# Side-chain substitutions in a minibinder against 6-carboxy-5,6,7,8-tetrahydropterin synthase

Target, from Planctomycetota: MSQTRSFAVDVTKDHLVFSAAHFITIGDDLCERLHGHNWRVAARVEGDLDGNGFVFDFIALRDELQKWVDRLDHRMLLPTQHRQISVEPDEKEVHVRYRDRRWVFPLEECVLLPIEQTTAELLASWIADQLIETLETSPLTSLSVKVEENFGQWATCRVEF

Starting minibinder, 90 residues: GLEEKLLELAKRLAATSDVEERNAIHREFSKLMRENKSAPKVVEKILKEAREKGDVALGKAALILAMTSYPGFEDESEEFEEFRKEFLSQ

Predicted starting complex, target first:
């Protein structure tokens, strides 16, 4: 039986925080009131060591992660794939509807996310997808993104390659 | 191919007001955008053709799908502001 080892790099920094508003639905009948969090983000990559004994360029990982954190910061997060919430942008605004409830936001204050709900889990999944699009993931065995919605409450999306 | 699929989804979005159906179309469009690096350029081609034909309903649907499926689309499309004014002001 051979022993296997894996190596990882974790990136978390004080600046990997975005302040954003959202609401989610629970079951078929409950939609939360609009509220916000200071969401913290961290990432972890695993892989074999390169010729210098490194798993990955953590500066590249941090910088790419910071890019997406900055895009979410100071925004209303809206799920464009939700079964019941309608999210409809026009030239200047985004019109949001859930049953008899309506919201209208300036377009520039929104992020329109291709996810079904703005849960910490699905935000982590979406951020992971963005990182995979831009990073050289071929040397990696996995990528994880975690999102902290409230202090101590982390959700993780792990992608294996 | 990819253009035909994206165009068909935009046409379907233009033809329906049902929230659940619209969001299913968004989901499928978003999957194609994620899986195909050329998709933003293909969407831009669809938008240019809609402009040439004066097909405002198609242009609006395609632009909404791009905006809701690819949060960086406004940065990658050189004519985004022109498309926005042209298709979403109506």

The site on the synthase centres on target residues T80 to E91, a stretch of loop and strand offering backbone groups, charged side chains and nonpolar P89. Binder helix 2 lies along its earlier part, helix 4 covers target P89 and L107, and helix 5 meets target D90 and E91. A binder loop reaches toward target R71 and W126, both in helices.

All structures and binding effects described here come from computation, not measurement. Each variant is compared with the reference, the best design up to that point.

## R27N

Binder R27, in helix 2, rests against target Q81 and hydrogen-bonds to its backbone, but lies near the like charge of target R83. With asparagine, the variant is a poorer predicted binder. N27 still touches Q81 but loses the hydrogen bond. The shorter reach apparently costs more than removing the repulsion gains.

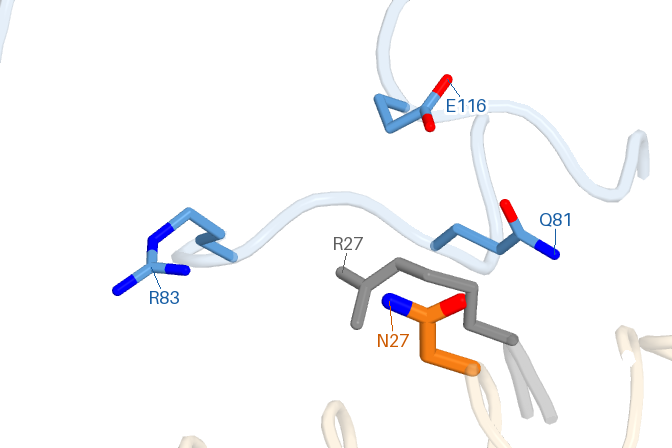
R27N near target Q81, R83 and E116, with the old side chain gray, the new one orange and target residues blue. Dashes in these pictures mark polar contacts in a single prediction; a bond that most other predictions lack is treated as absent in the text.

## L88I

In helix 5, binder L88 lies against target D90 and E91 and shares a backbone hydrogen bond with E91. The isoleucine variant is expected to be a much weaker binder. Its placement on the target is too uncertain to interpret, though branching next to the backbone may fit badly here.

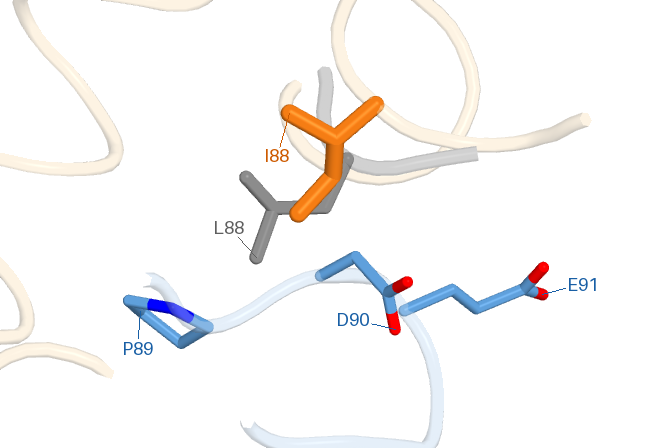
L88I with target P89, D90 and E91.

## R84K

Binder R84, also in helix 5, touches target E91 and hydrogen-bonds to its backbone. Lysine gives a better predicted binder, and R84K enters the reference. K84 keeps the positive charge but only grazes target E91 and L107, so the contacts do not explain the gain.

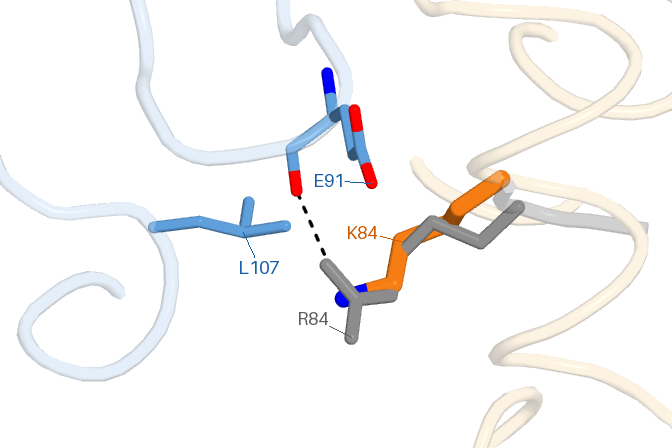
R84K with target E91 and L107.

## P71W

Binder loop residue P71 sits against target P114 and W126. Tryptophan leaves predicted binding about the same, and proline stays. W71 meets target W68, V111 and W126, while binder T68 trades its contacts with target T80 and P89 for one with L112. Gains and losses may cancel.

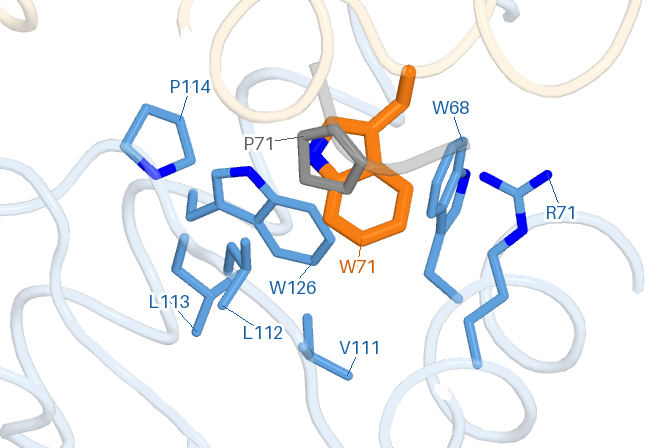
P71W among target residues including W68, V111, P114 and W126.

## D75A

In the same loop, binder D75 forms a salt bridge with target R71. The alanine variant is expected to be a weaker binder. A75 has no lasting contact with the target, which suggests that the charge pair helps hold the loop to this helix.

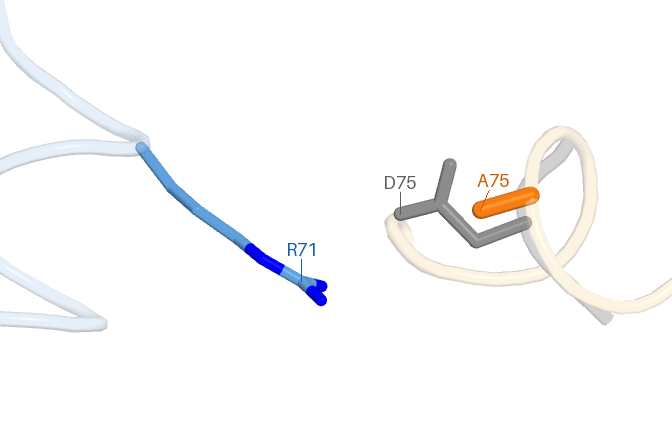
D75A with target R71.

## G72F

Binder G72, a loop residue without a side chain, only brushes target R71. Phenylalanine makes a far better predicted binder, and G72F joins R84K in the reference. The ring lies against target W68, R71 and V111. Covering this largely nonpolar surface may help, as may replacing a flexible glycine; this comparison cannot separate the two.

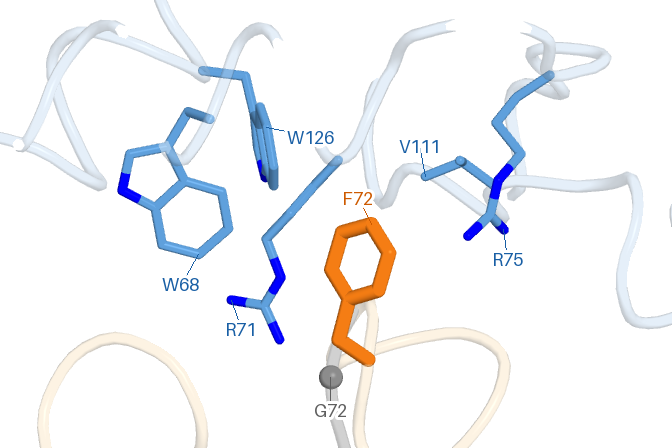
G72F with target W68, R71, R75, V111 and W126.

## F72L

Leucine replaces the binder ring that now touches target W68, R71 and V111. The result is a far poorer predicted binder. L72 finds no stable contact, and the bridge from binder D75 to target R71 disappears, although binder F73 now touches R71. Hydrophobicity alone seems insufficient, and the damage may come from disturbing the surrounding loop.

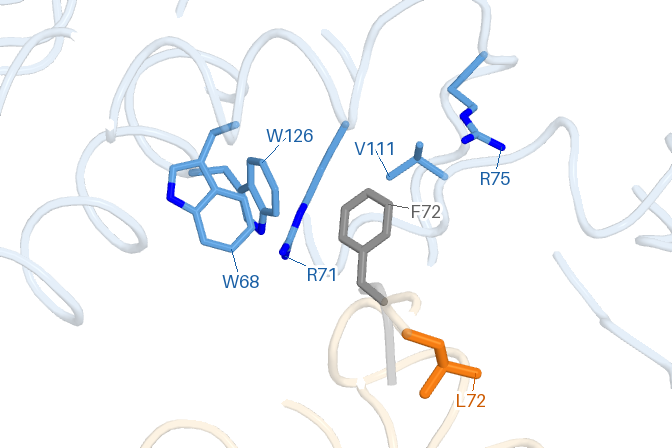
F72L with target W68, R71, R75, V111 and W126.

## S30W

Binder S30, in helix 2, hydrogen-bonds to target Q81. With tryptophan, the design is expected to be a weaker binder. W30 reaches target P114 and the binder shifts. Its V19 and E20 gain contacts, but its T68 loses the hydrogen bond to target T80, and its P71 leaves target L113 and P114. The bulky ring probably displaces useful interactions.

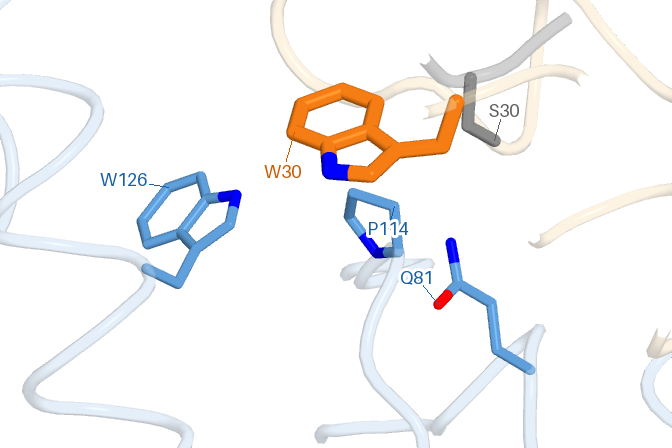
S30W with target Q81, P114 and W126.

## H26K

Binder H26, one turn earlier in helix 2, leans on target T80 and Q81. The lysine variant is a better predicted binder, so H26K is carried forward. K26 hydrogen-bonds to the backbone of target V87 and forms a salt bridge with target E88. Binder V19 and E20 also gain contacts, while binder K84 lets go of target E91. A long, positive side chain appears well suited to this acidic strand.

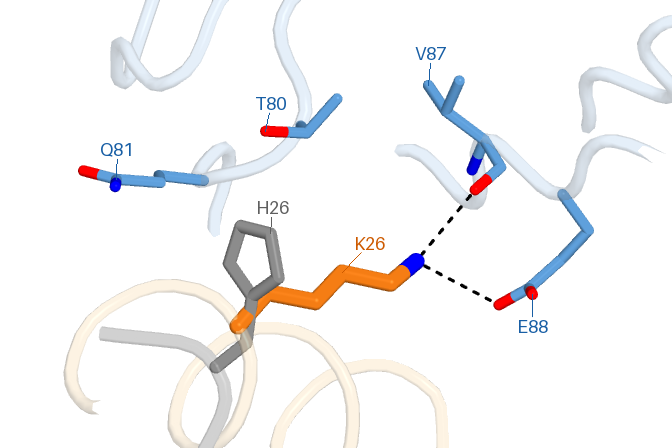
H26K with target T80, Q81, V87 and E88.

## S89N

Binder S89, in the loop after helix 5, makes only glancing contact with target E91. Asparagine yields a comparable predicted binder and is not adopted. N89 is just as peripheral, which probably explains the lack of effect.

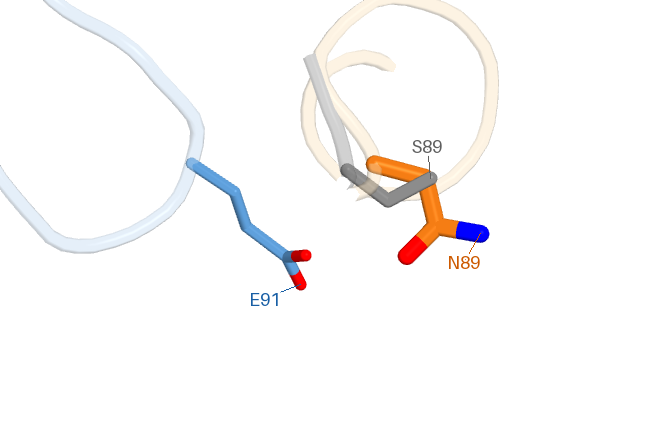
S89N with target E91.

## F72P

This substitution puts proline in place of binder F72, which covers target W68, R71 and V111. The variant is a poorer predicted binder. P72 holds no steady contact, binder P71 leaves target W126, and binder D75 loses target R71. Proline's constrained backbone may reshape the loop.

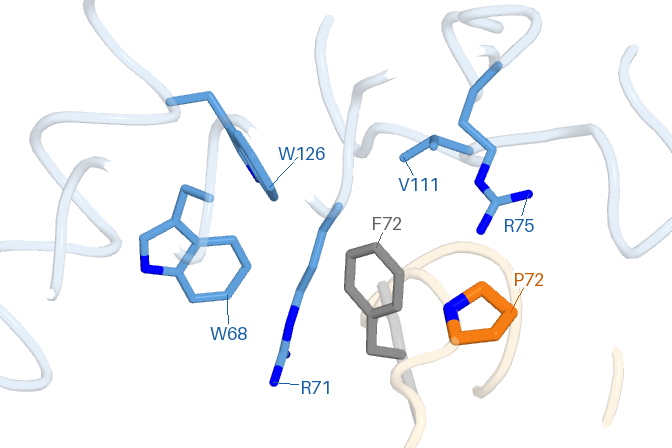
F72P with target W68, R71, R75, V111 and W126.

## K26R

Binder K26 engages the backbone of target V87 and the charge of target E88. With arginine, the design is expected to be an equally strong binder, or nearly so, and lysine remains. R26 keeps both interactions and touches target T80, while binder R27 gains a salt bridge with target E116. The shared chemistry seems to matter more than these additions.

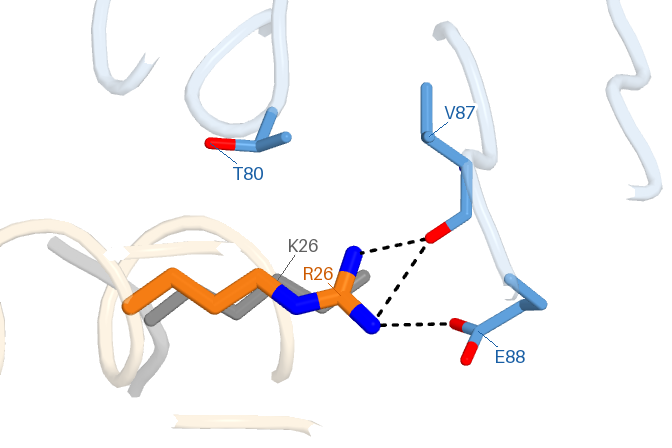
K26R with target T80, V87 and E88.

## L88E

Glutamate replaces binder L88, which rests on target D90 and E91. A poorer predicted binder results. E88 makes no persistent contact, plausibly because those acidic residues repel it. Contacts also rearrange along binder helix 2, where R27 loses its hydrogen bond to target Q81.

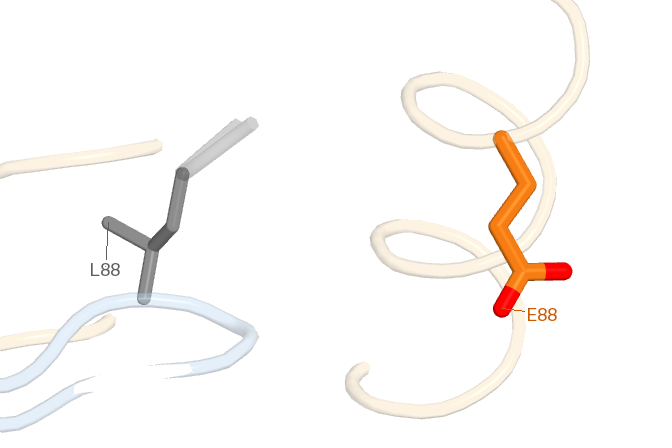
L88E, with the old binder laid onto the new pose and no target residue close enough to draw.

## L88K

Here binder L88 gives way to a positive side chain beside the same target pair, D90 and E91. This variant is expected to be a weaker binder. K88 touches E91 alone and forms no salt bridge, and binder E20 loses its bridge to target R83. Leucine's shape seems to count for more than an opposite charge nearby.

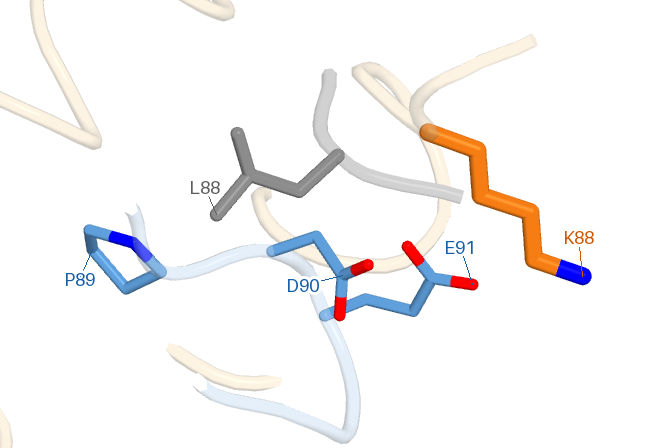
L88K with target P89, D90 and E91.

## F72S

Small, polar serine replaces binder F72 at the patch formed by target W68, R71 and V111. The variant is a similar predicted binder, and the reference keeps phenylalanine. S72 only skims W68 and R71, so ring burial cannot be the whole explanation for the gain over glycine. Unlike leucine and proline, serine preserves the bridge from binder D75 to target R71, hinting that loop geometry matters.

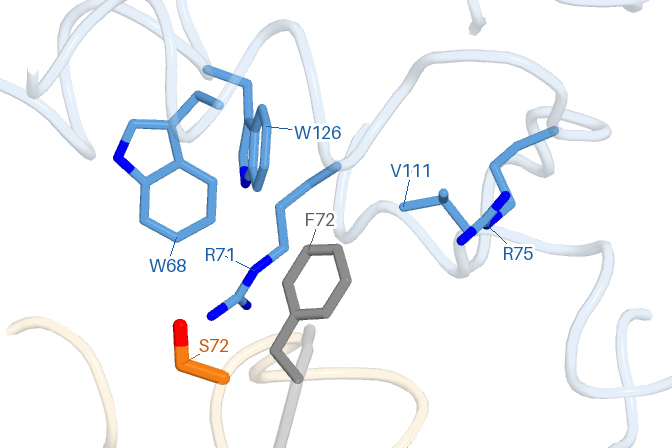
F72S with target W68, R71, R75, V111 and W126.

## K26M

Methionine offers similar length without charge in place of binder K26, the partner of target V87 and E88. It gives a poorer predicted binder. M26 touches target T80 but makes neither the hydrogen bond nor the salt bridge, and binder V19 and E20 lose contacts. Together with the arginine variant, this points to the value of a positive hydrogen-bond donor.

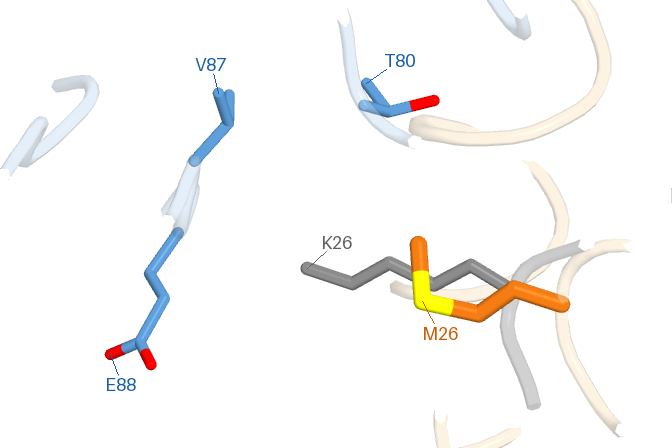
K26M with target T80, V87 and E88.

## F72Y

Tyrosine adds a hydroxyl to binder F72, whose ring meets target W68, R71 and V111. Expected binding strength is about unchanged, so the reference stands. Y72 instead hydrogen-bonds to target Q130, and binder Y70 settles against target V111 and W126. These contacts may offset those lost by binder T68 and P71.

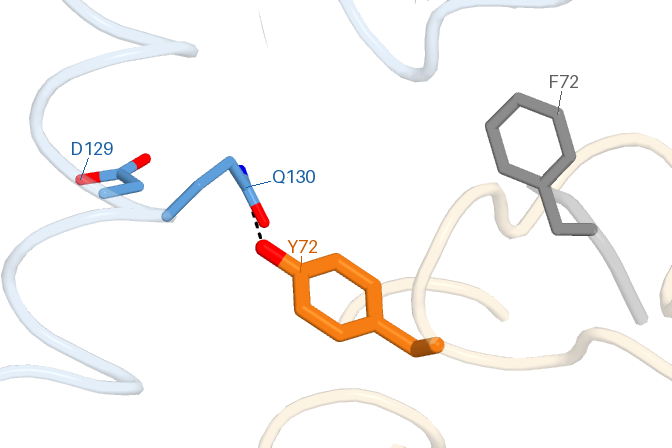
F72Y with target D129 and Q130, the old binder laid onto the new pose.

## R27F

Binder R27 touches target Q81 and donates a hydrogen bond to its backbone. The phenylalanine variant is a roughly equivalent predicted binder, and arginine is retained. F27 lies against Q81 without the hydrogen bond. Since asparagine also lacks that bond and fares worse, a large side chain over Q81 may be what matters.

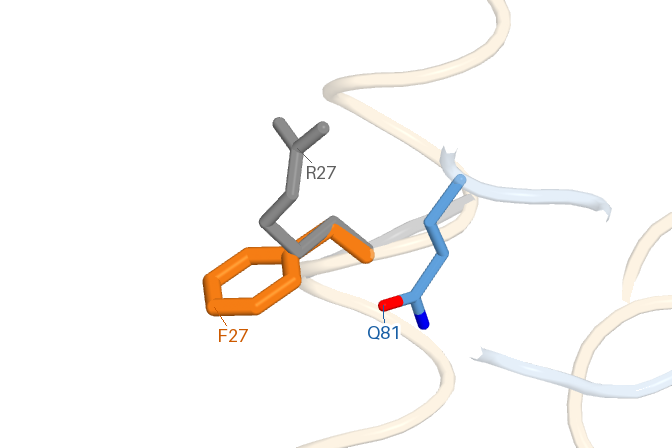
R27F with target Q81.

## H26K/G72F/R84K and what the target favors

The best design overall carries H26K/G72F/R84K and is a far better predicted binder than the start, with a confidently modelled interface.

Final sequence: GLEEKLLELAKRLAATSDVEERNAIKREFSKLMRENKSAPKVVEKILKEAREKGDVALGKAALILAMTSYPFFEDESEEFEEFKKEFLSQ

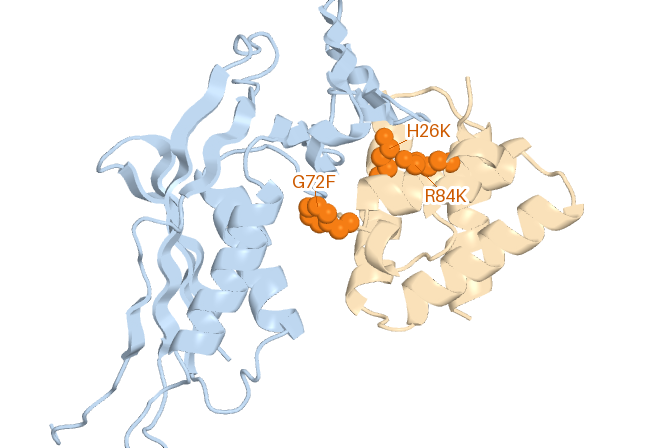
The final complex, with the target pale blue, the binder pale orange and the side chains that differ from the start as orange spheres.

Along binder helix 2, the predictions favor lysine or arginine at position 26, reaching target V87 and E88, and a large residue such as arginine or phenylalanine at 27, against target Q81. Serine is preferred to bulky tryptophan at 30. Binder V19, E20, R22 and N23 extend this face, and binder I64, M67 and T68 cover target P89, although their preferences are untested.

In the binder loop, the predictions favor aspartate at 75, paired with target R71. Position 72 does well with phenylalanine, tyrosine or serine, and 71 accepts proline or tryptophan. In helix 5, leucine is favored at 88 despite the acidic target residues beside it, and lysine is preferred to arginine at 84 for reasons the contacts leave open.

The modelled results argue against glycine, leucine or proline at binder position 72, isoleucine or a charged side chain at 88, asparagine at 27, and removing the charge at 26 or 75.